# Fitting a nanobody to CorA

The target is CorA, a magnesium and cobalt transport protein from Chitinophagaceae, or possibly one domain of it. Its site is largely helical, with loops alongside, and mixes aromatic, polar and charged side chains.

Target sequence: MFEKNDKRRLYWLIDQYFSKQINGWTFCNEYYYSYSLEIKSDDLTDIEQSAFSELDKISSRYTDVEEDLIKYPGTYYNEEQLKQKILETKEKLQEQRRV

Starting nanobody: QVQLQESGGGLVQAGDSLRLSCTTSGSTFNINTRGWFRQAPGEEREFGASITADGRTDYADSVKGRFTISRDNAKNTVYLQMNSLKAEDTAVYYCAAGRGPFLISESRYDYWGQGTQVTVSS

Co-folded model of the target and the binder:
């Protein structure tokens, strides 16, 4: 739908995740392809840069393998931590619109 | 078809340094992350280090500060610089490639090299 270099793709991925159209693994990979590899920081507002960079810290280290969390405590994140961070990102971006 | 080939293994003394190389050939479309794993005799293969397409790195605690992963995208090559080697570092070292940013589980790496032996004597 959106090209990987279009910042609207990040918003669309968040919507796809909460509508359960994609799982956490797919979200994190597709988010990485856009946010980290294709989107230029100049195309983001300051609030977008802050929110998406915080999300990247979690999504880039997501694992669905429970043993990774045990072997490497505090380094990788599970689905509940991912979901919570995506929600915080969505709320932070909505607050930008109210100002 | 993606092929990975490690090189640079060998026998060294404790305290020495060694640099491993891993060259990728074939189609690498959407294969963004490279990793190094190692397997000591009688043990499970374990994560050592990884590097993302945009250059971010991750290390197992046992090698952090002593090993450095790097990549040269123009040569399709990833390196593992191993400093202050210990007998415990003796293992077969495997290069691996997969999709996504940080990958720690072997099951997330789709392509594997054949391995190169590193032996550290005292």
């Amino acid at each position: 739908m959106f090209e990987k270099n279009d910042k609207r793709r990040l918003y669309w991925l968040i919507d796809q995740y909460f509508s359960k159209q994609i799982n956490g693994w797919t979200f994190c990979n597709e988010y990485y392809y856009s946010y980290s590899l294709e989107i230029k920081s100049d195309d983001l507002t300051d609030i977008e840069q802050s929110a998406f960079s915080e999300l990247d810290k979690i999504s880039s280290r997501y694992t669905d393998v429970e043993e990774d969390l045990i072997k490497y405590p505090g380094t990788y994140y599970n689905e509940e931590q991912l979901k919570q961070k995506i929600l915080e990102t969505k709320e932070k971006l909505q607050e930008q619109r109210r100002v | 078809q993606v092929q990975l080939q490690e090189s640079g293994g060998g026998l060294v003394q404790a305290g020495d340094s060694l640099r491993l190389s891993c060259t990728t050939s074939g189609s690498t479309f959407n294969i963004n992350t490279r990793g190094w794993f190692r397997q000591a005799p009688g043990e499970e293969r374990e994560f050592g280090a990884s590097i993302t397409a945009d250059g971010r790195t991750d290390y197992a605690d046992s090698v952090k500060g002593r090993f450095t992963i790097s990549r040269d995208n123009a040569k399709n090559t990833v390196y593992l610089q191993m400093n202050s080697l210990k007998a415990e570092d003796t293992a077969v070292y495997y290069c691996a490639a997969g999709r996504g940013p940080f990958l720690i589980s072997e099951s997330r790496y789709d392509y594997w090299g054949q391995g190169t032996q590193v032996t550290v004597s005292s």

Numbering runs sequentially along each chain, without an antibody scheme. Every structure and binding outcome here comes from a model, and none is measured.

Every mutation is in the nanobody. Each mutant is built on and compared with the template, the best design so far, which at first is the starting nanobody.

## CDR3 across the site

True or false: I104V with S105Y is predicted to cost the nanobody some binding. True, and the loss is large. In the template, I104 rests against the target's D68, Y72 and Y76, while S105 hydrogen-bonds to D68. Valine shortens the first side chain and tyrosine greatly enlarges the second. Either might spoil the fit, but the mutant has no reliable modelled position to inspect.

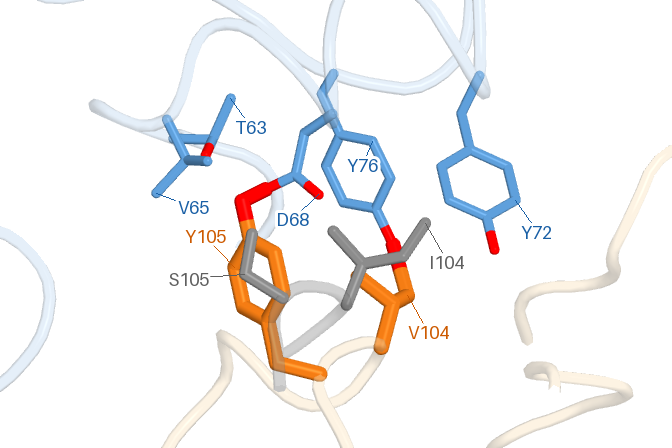
I104V and S105Y near the target's D68, Y72 and Y76, with old side chains gray, new ones orange and target residues blue. The close-ups each come from a single predicted structure, whose polar contacts are dashed; the text counts only contacts that most of the models share.

What is the predicted outcome of F102T with I104R? A reduction in binding. F102 lies against the target's S60 and R61 and makes a backbone hydrogen bond with S60; threonine keeps only the R61 contact. R104 still reaches the target's Y72 and Y76, even bonding to Y76 through the backbone, but brings a positive charge close to R61. Repulsion may contribute, and the framework's F47 also loses Y72.

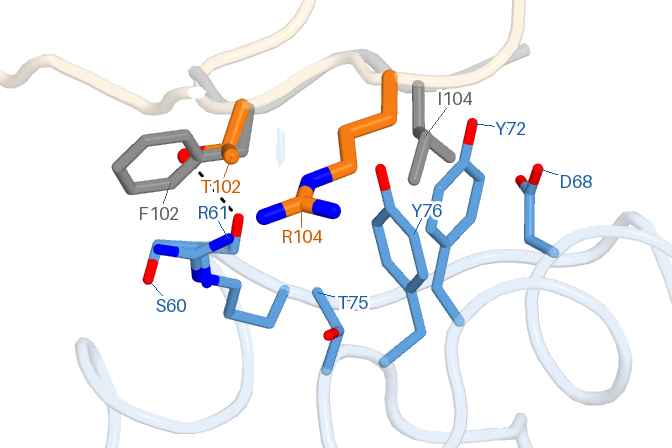
I104R and F102T with the target's S60, R61, Y72 and Y76.

Should we expect I104R with R108S to boost binding? No, expect a decline. The template's R108 lies against the target's W25 and forms a salt bridge with D64, and serine has neither the reach nor the charge for that job. Arginine also replaces the hydrophobic I104. The model cannot place this mutant with confidence, so either cause is conjecture.

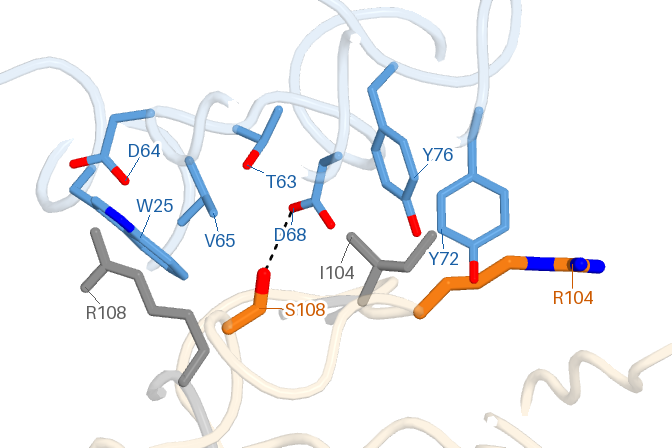
I104R and R108S near the target's W25, D64, D68, Y72 and Y76.

Is the nanobody predicted to bind better or worse after P101L with R108V? Worse. Leucine preserves proline's contacts with the target's Y32 and S60. Valine, however, finds no lasting partner, so R108's contacts with the target's W25 and D64 vanish, and the nanobody's F47 loses Y72. Position 108 looks the likelier cause, though the pair cannot prove it.

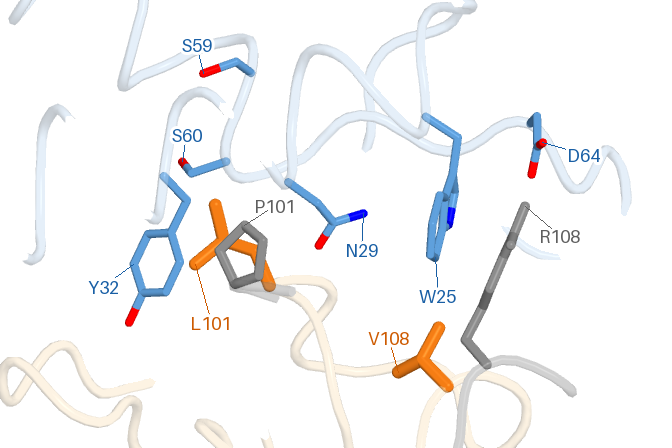
P101L and R108V with the target's W25, Y32, S60 and D64.

## CDR2 and the middle of CDR3

Is the target expected to be held less tightly after D58G with L103F? Yes, less tightly. D58 in CDR2 forms a salt bridge with the target's R61 and a hydrogen bond with Y76, both beyond glycine. L103 touches the target's W25, where a rigid ring may fit differently. With no dependable model of the complex, the two effects stay entangled.

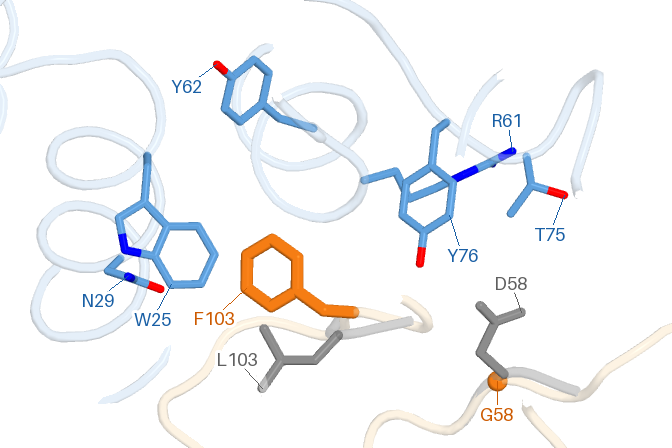
L103F and D58G near the target's W25, R61 and Y76.

True or false: P101Q with S105V would lower predicted binding. True, it falls. Glutamine puts a flexible, polar chain where proline meets the target's Y32 and S60, and valine lacks the hydroxyl that S105 offers to the target's D68. Both are plausible costs, but the mutant's placement is too uncertain to confirm them.

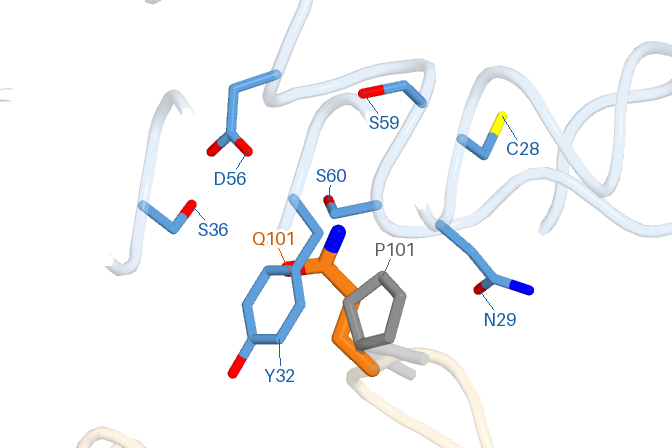
P101Q near the target's N29, Y32 and S60.

## CDR1 and CDR3 beside the tyrosines

What does the model predict for N32D with F102S? An improvement in binding. The nanobody's N32 only grazes the target's Y32, Y33 and L37, whereas aspartate settles against Y33. Serine gives up F102's packing and backbone bond, merely brushing the target's S60, R61 and Y76. The contacts do not readily explain the gain, though a small residue may let CDR3 sit more comfortably. This mutant becomes the template.

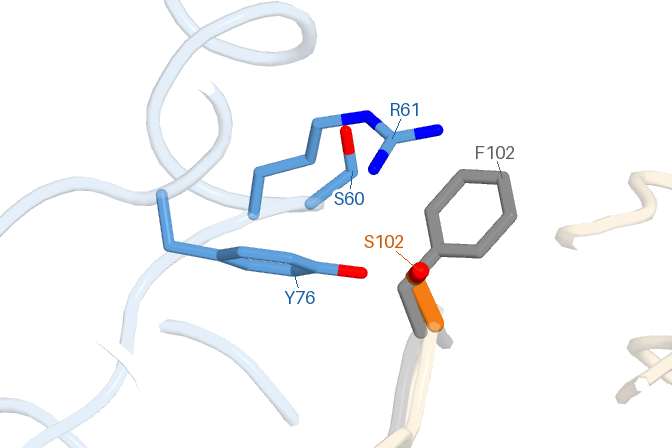
F102S with the target's S60, R61 and Y76.

Should we expect a boost in binding from P101L with I104F? Yes, a large one is predicted. L101 keeps the contacts with the target's Y32 and S60 and adds a backbone hydrogen bond to N29. Leucine has a backbone NH, which proline lacks. F104 trades the target's D68 for T75, stays against Y72 and Y76, and gains a backbone bond to Y76; a ring plausibly suits this aromatic patch.

Elsewhere, the nanobody's D54 gains a backbone bond to Y32, and its S105 a hydrogen bond to Y76. Since P101L also appears in an earlier, poorer mutant, the credit cannot be divided. Both mutations enter the template.

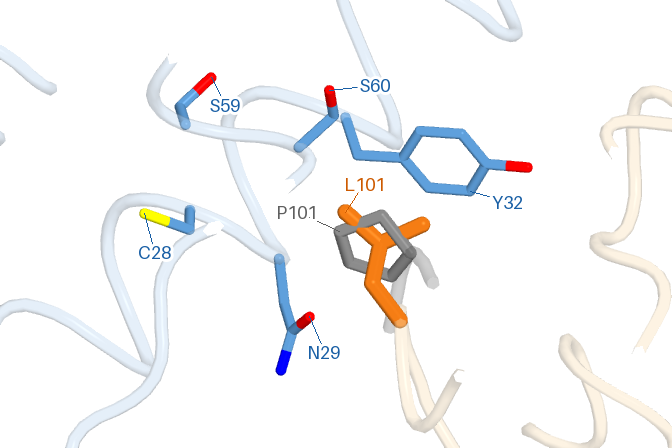
P101L with the target's N29, Y32 and S60.

Would D32I with S107A make modelled binding better or worse? Better. The nanobody's D32 touches and hydrogen-bonds to the target's Y33. Isoleucine gives up that bond but lies against both Y32 and Y33, suggesting that these rings welcome a nonpolar neighbor. S107 only skims the target's V65, and alanine makes no lasting contact.

Around them, the nanobody's N30 gains a backbone bond to Y33 and L103 meets R61. Meanwhile D54 leaves the target's L37, and the bonds from G100 to Y33 and from S105 to Y76 lapse. Both mutations carry forward into the template.

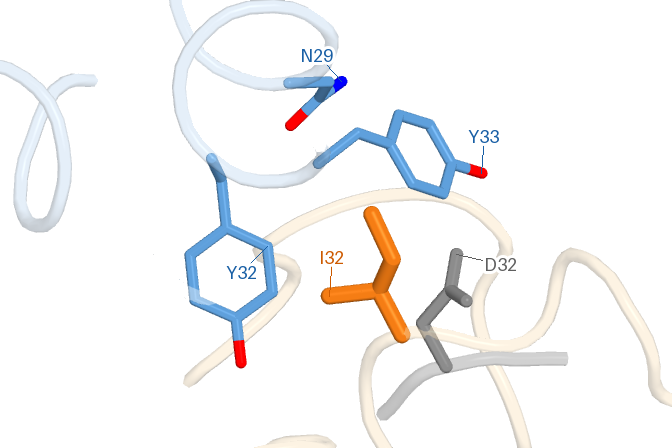
D32I with the target's N29, Y32 and Y33.

## The Y32 face and the Y72 to Y76 loop

Will the target be bound less tightly in the model after D54N with F104R? Yes, far less tightly. Asparagine keeps all of D54's contacts with the target's Y32. Arginine holds on to the target's Y72 and Y76 but loses T75, while the nanobody's R56 loses its bond to S60 and L103 leaves R61. This points toward position 104, although the lost charge at 54 may also matter.

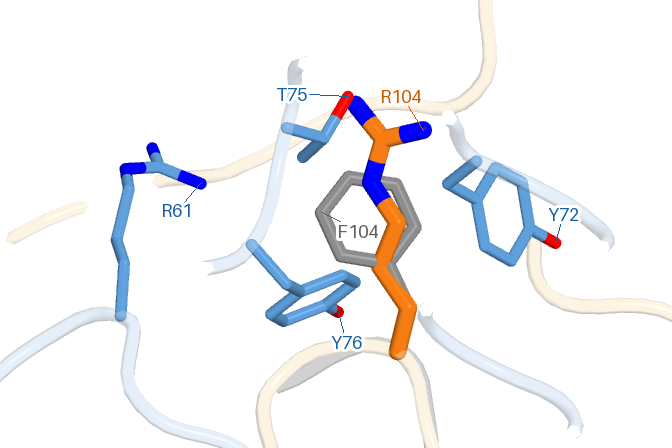
F104R with the target's R61, Y72, T75 and Y76.

True or false: D54E with L101K is expected to weaken binding. True, and by a wide margin. Glutamate lengthens a side chain that already hydrogen-bonds to the target's Y32, and lysine brings a charge where leucine lies against Y32 and S60. Either could disturb that face, but no trustworthy arrangement emerges to show how.

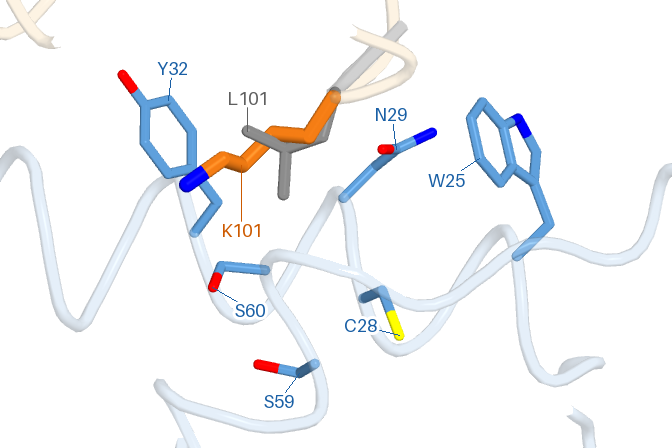
L101K near the target's N29, Y32 and S60.

What is the computed outcome of G100L with L103I? A large reduction in binding. G100 hardly touches the target's W25 and N29, and leucine adds a contact with N29. But where L103 rests on the target's R61 and Y76, isoleucine only brushes them and S60. Branching close to the backbone may fit poorly here, or the loop may need glycine's flexibility.

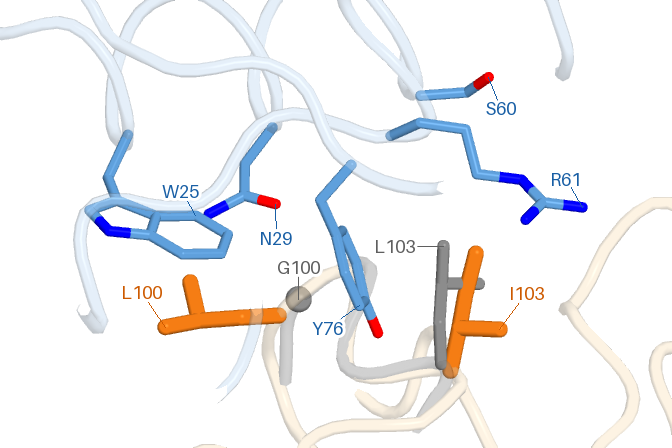
L103I and G100L with the target's N29, R61 and Y76.

Should we expect L101F with F104R to strengthen binding? No, expect a steep decline. F101 still meets the target's Y32 and S60 but loses the backbone bond to N29. R104 retains Y72 and the backbone bond to Y76, without phenylalanine's packing against T75 and Y76. The nanobody's I32 gains N29, but A53 loses L37 and L103 loses R61. Arginine at 104 again accompanies a decline, though never as the sole mutation.

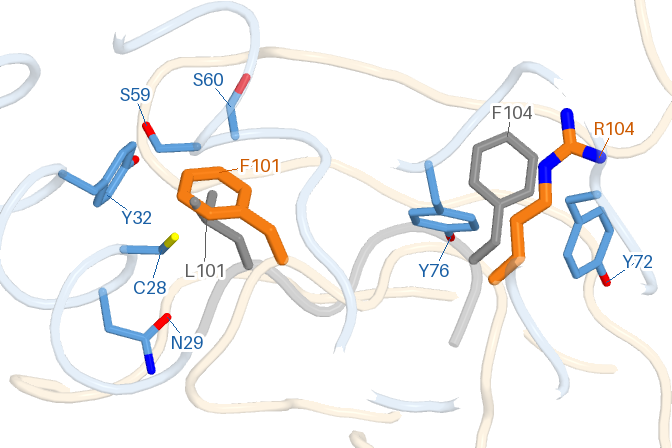
L101F and F104R with the target's N29, Y32, Y72 and Y76.

## CDR1 and the flanks of the site

Is predicted binding better or worse after I32V with T52V? Neither; it should be similar. Valine at 32 lies against the target's Y32 and Y33 just as isoleucine does, and position 52 only grazes Y32 with either side chain. The nanobody's R56 loses its hydrogen bond to S36 at no evident net cost. The template stays as it is.

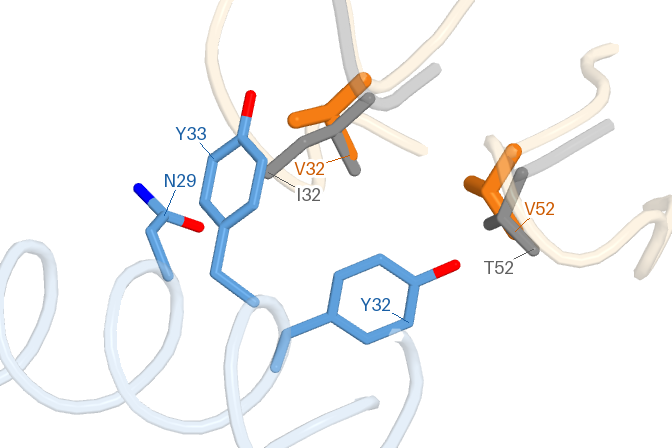
I32V and T52V with the target's Y32 and Y33.

Is the target expected to be bound less tightly after N30G with F104D? Yes, much less tightly. Glycine preserves N30's backbone bond to the target's Y33. Aspartate touches the target's Y72 and hydrogen-bonds to Y76, but no longer packs against T75 and Y76. A small, charged group probably covers this patch poorly, though glycine could also loosen CDR1.

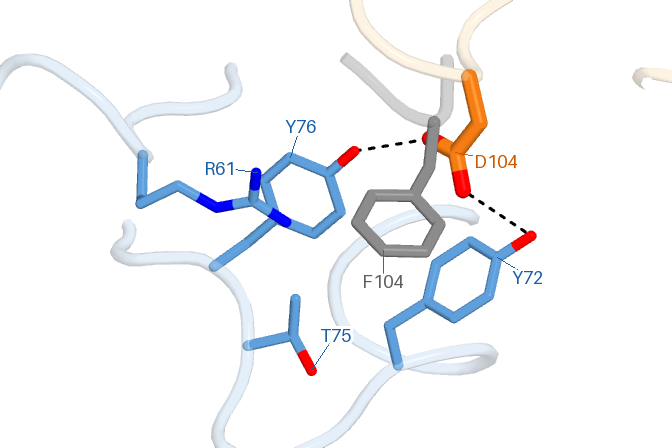
F104D with the target's Y72, T75 and Y76.

True or false: F104Y with R108A would cost some predicted binding. True, and a great deal of it. Tyrosine adds a hydroxyl to the ring that meets the target's Y72, T75 and Y76. Alanine removes the side chain that reaches the target's W25 and D64. The model finds no convincing placement, so we cannot tell whether tyrosine alone would be tolerated.

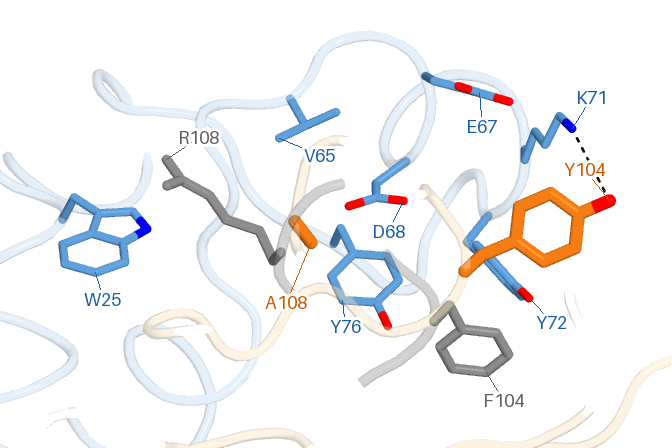
F104Y and R108A near the target's W25, Y72 and Y76.

## The assembled interface

The best design carries N32I, P101L, F102S, I104F and S107A. It is predicted to bind far better than the starting nanobody, and its interface is modelled with confidence.

Final nanobody: QVQLQESGGGLVQAGDSLRLSCTTSGSTFNIITRGWFRQAPGEEREFGASITADGRTDYADSVKGRFTISRDNAKNTVYLQMNSLKAEDTAVYYCAAGRGLSLFSEARYDYWGQGTQVTVSS

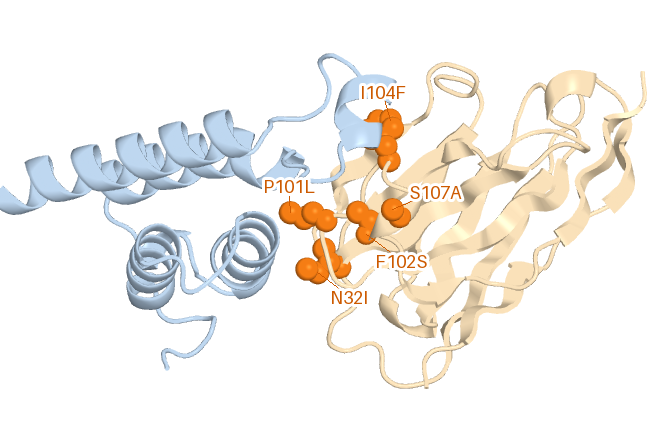
The whole final complex, with the target pale blue, the nanobody pale orange and the side chains that differ from the start as orange spheres.

What does this target want from a binder? The predictions favor nonpolar side chains against its tyrosines: phenylalanine at nanobody position 104 for Y72, T75 and Y76, leucine at 101 for Y32 and S60, and isoleucine or valine at 32 for Y32 and Y33. They also favor leucine at 103 against the target's R61 and Y76, flanked by a small serine at 102, with glycine kept at 100.

Around that core, the favored designs keep their charges paired: the nanobody's R56 with the target's D56, its D58 with R61, and its R108 with D64 beside W25. Short polar side chains supply hydrogen bonds, from the nanobody's D54 to the target's Y32 and from S105 to D68.

The predictions argue against a charge at 104, lysine or glutamine at 101, a shorter side chain at 108, and replacing the serine at 105 or the aspartates at 54 and 58. Because every mutation arrives with a partner, each of these preferences remains an inference.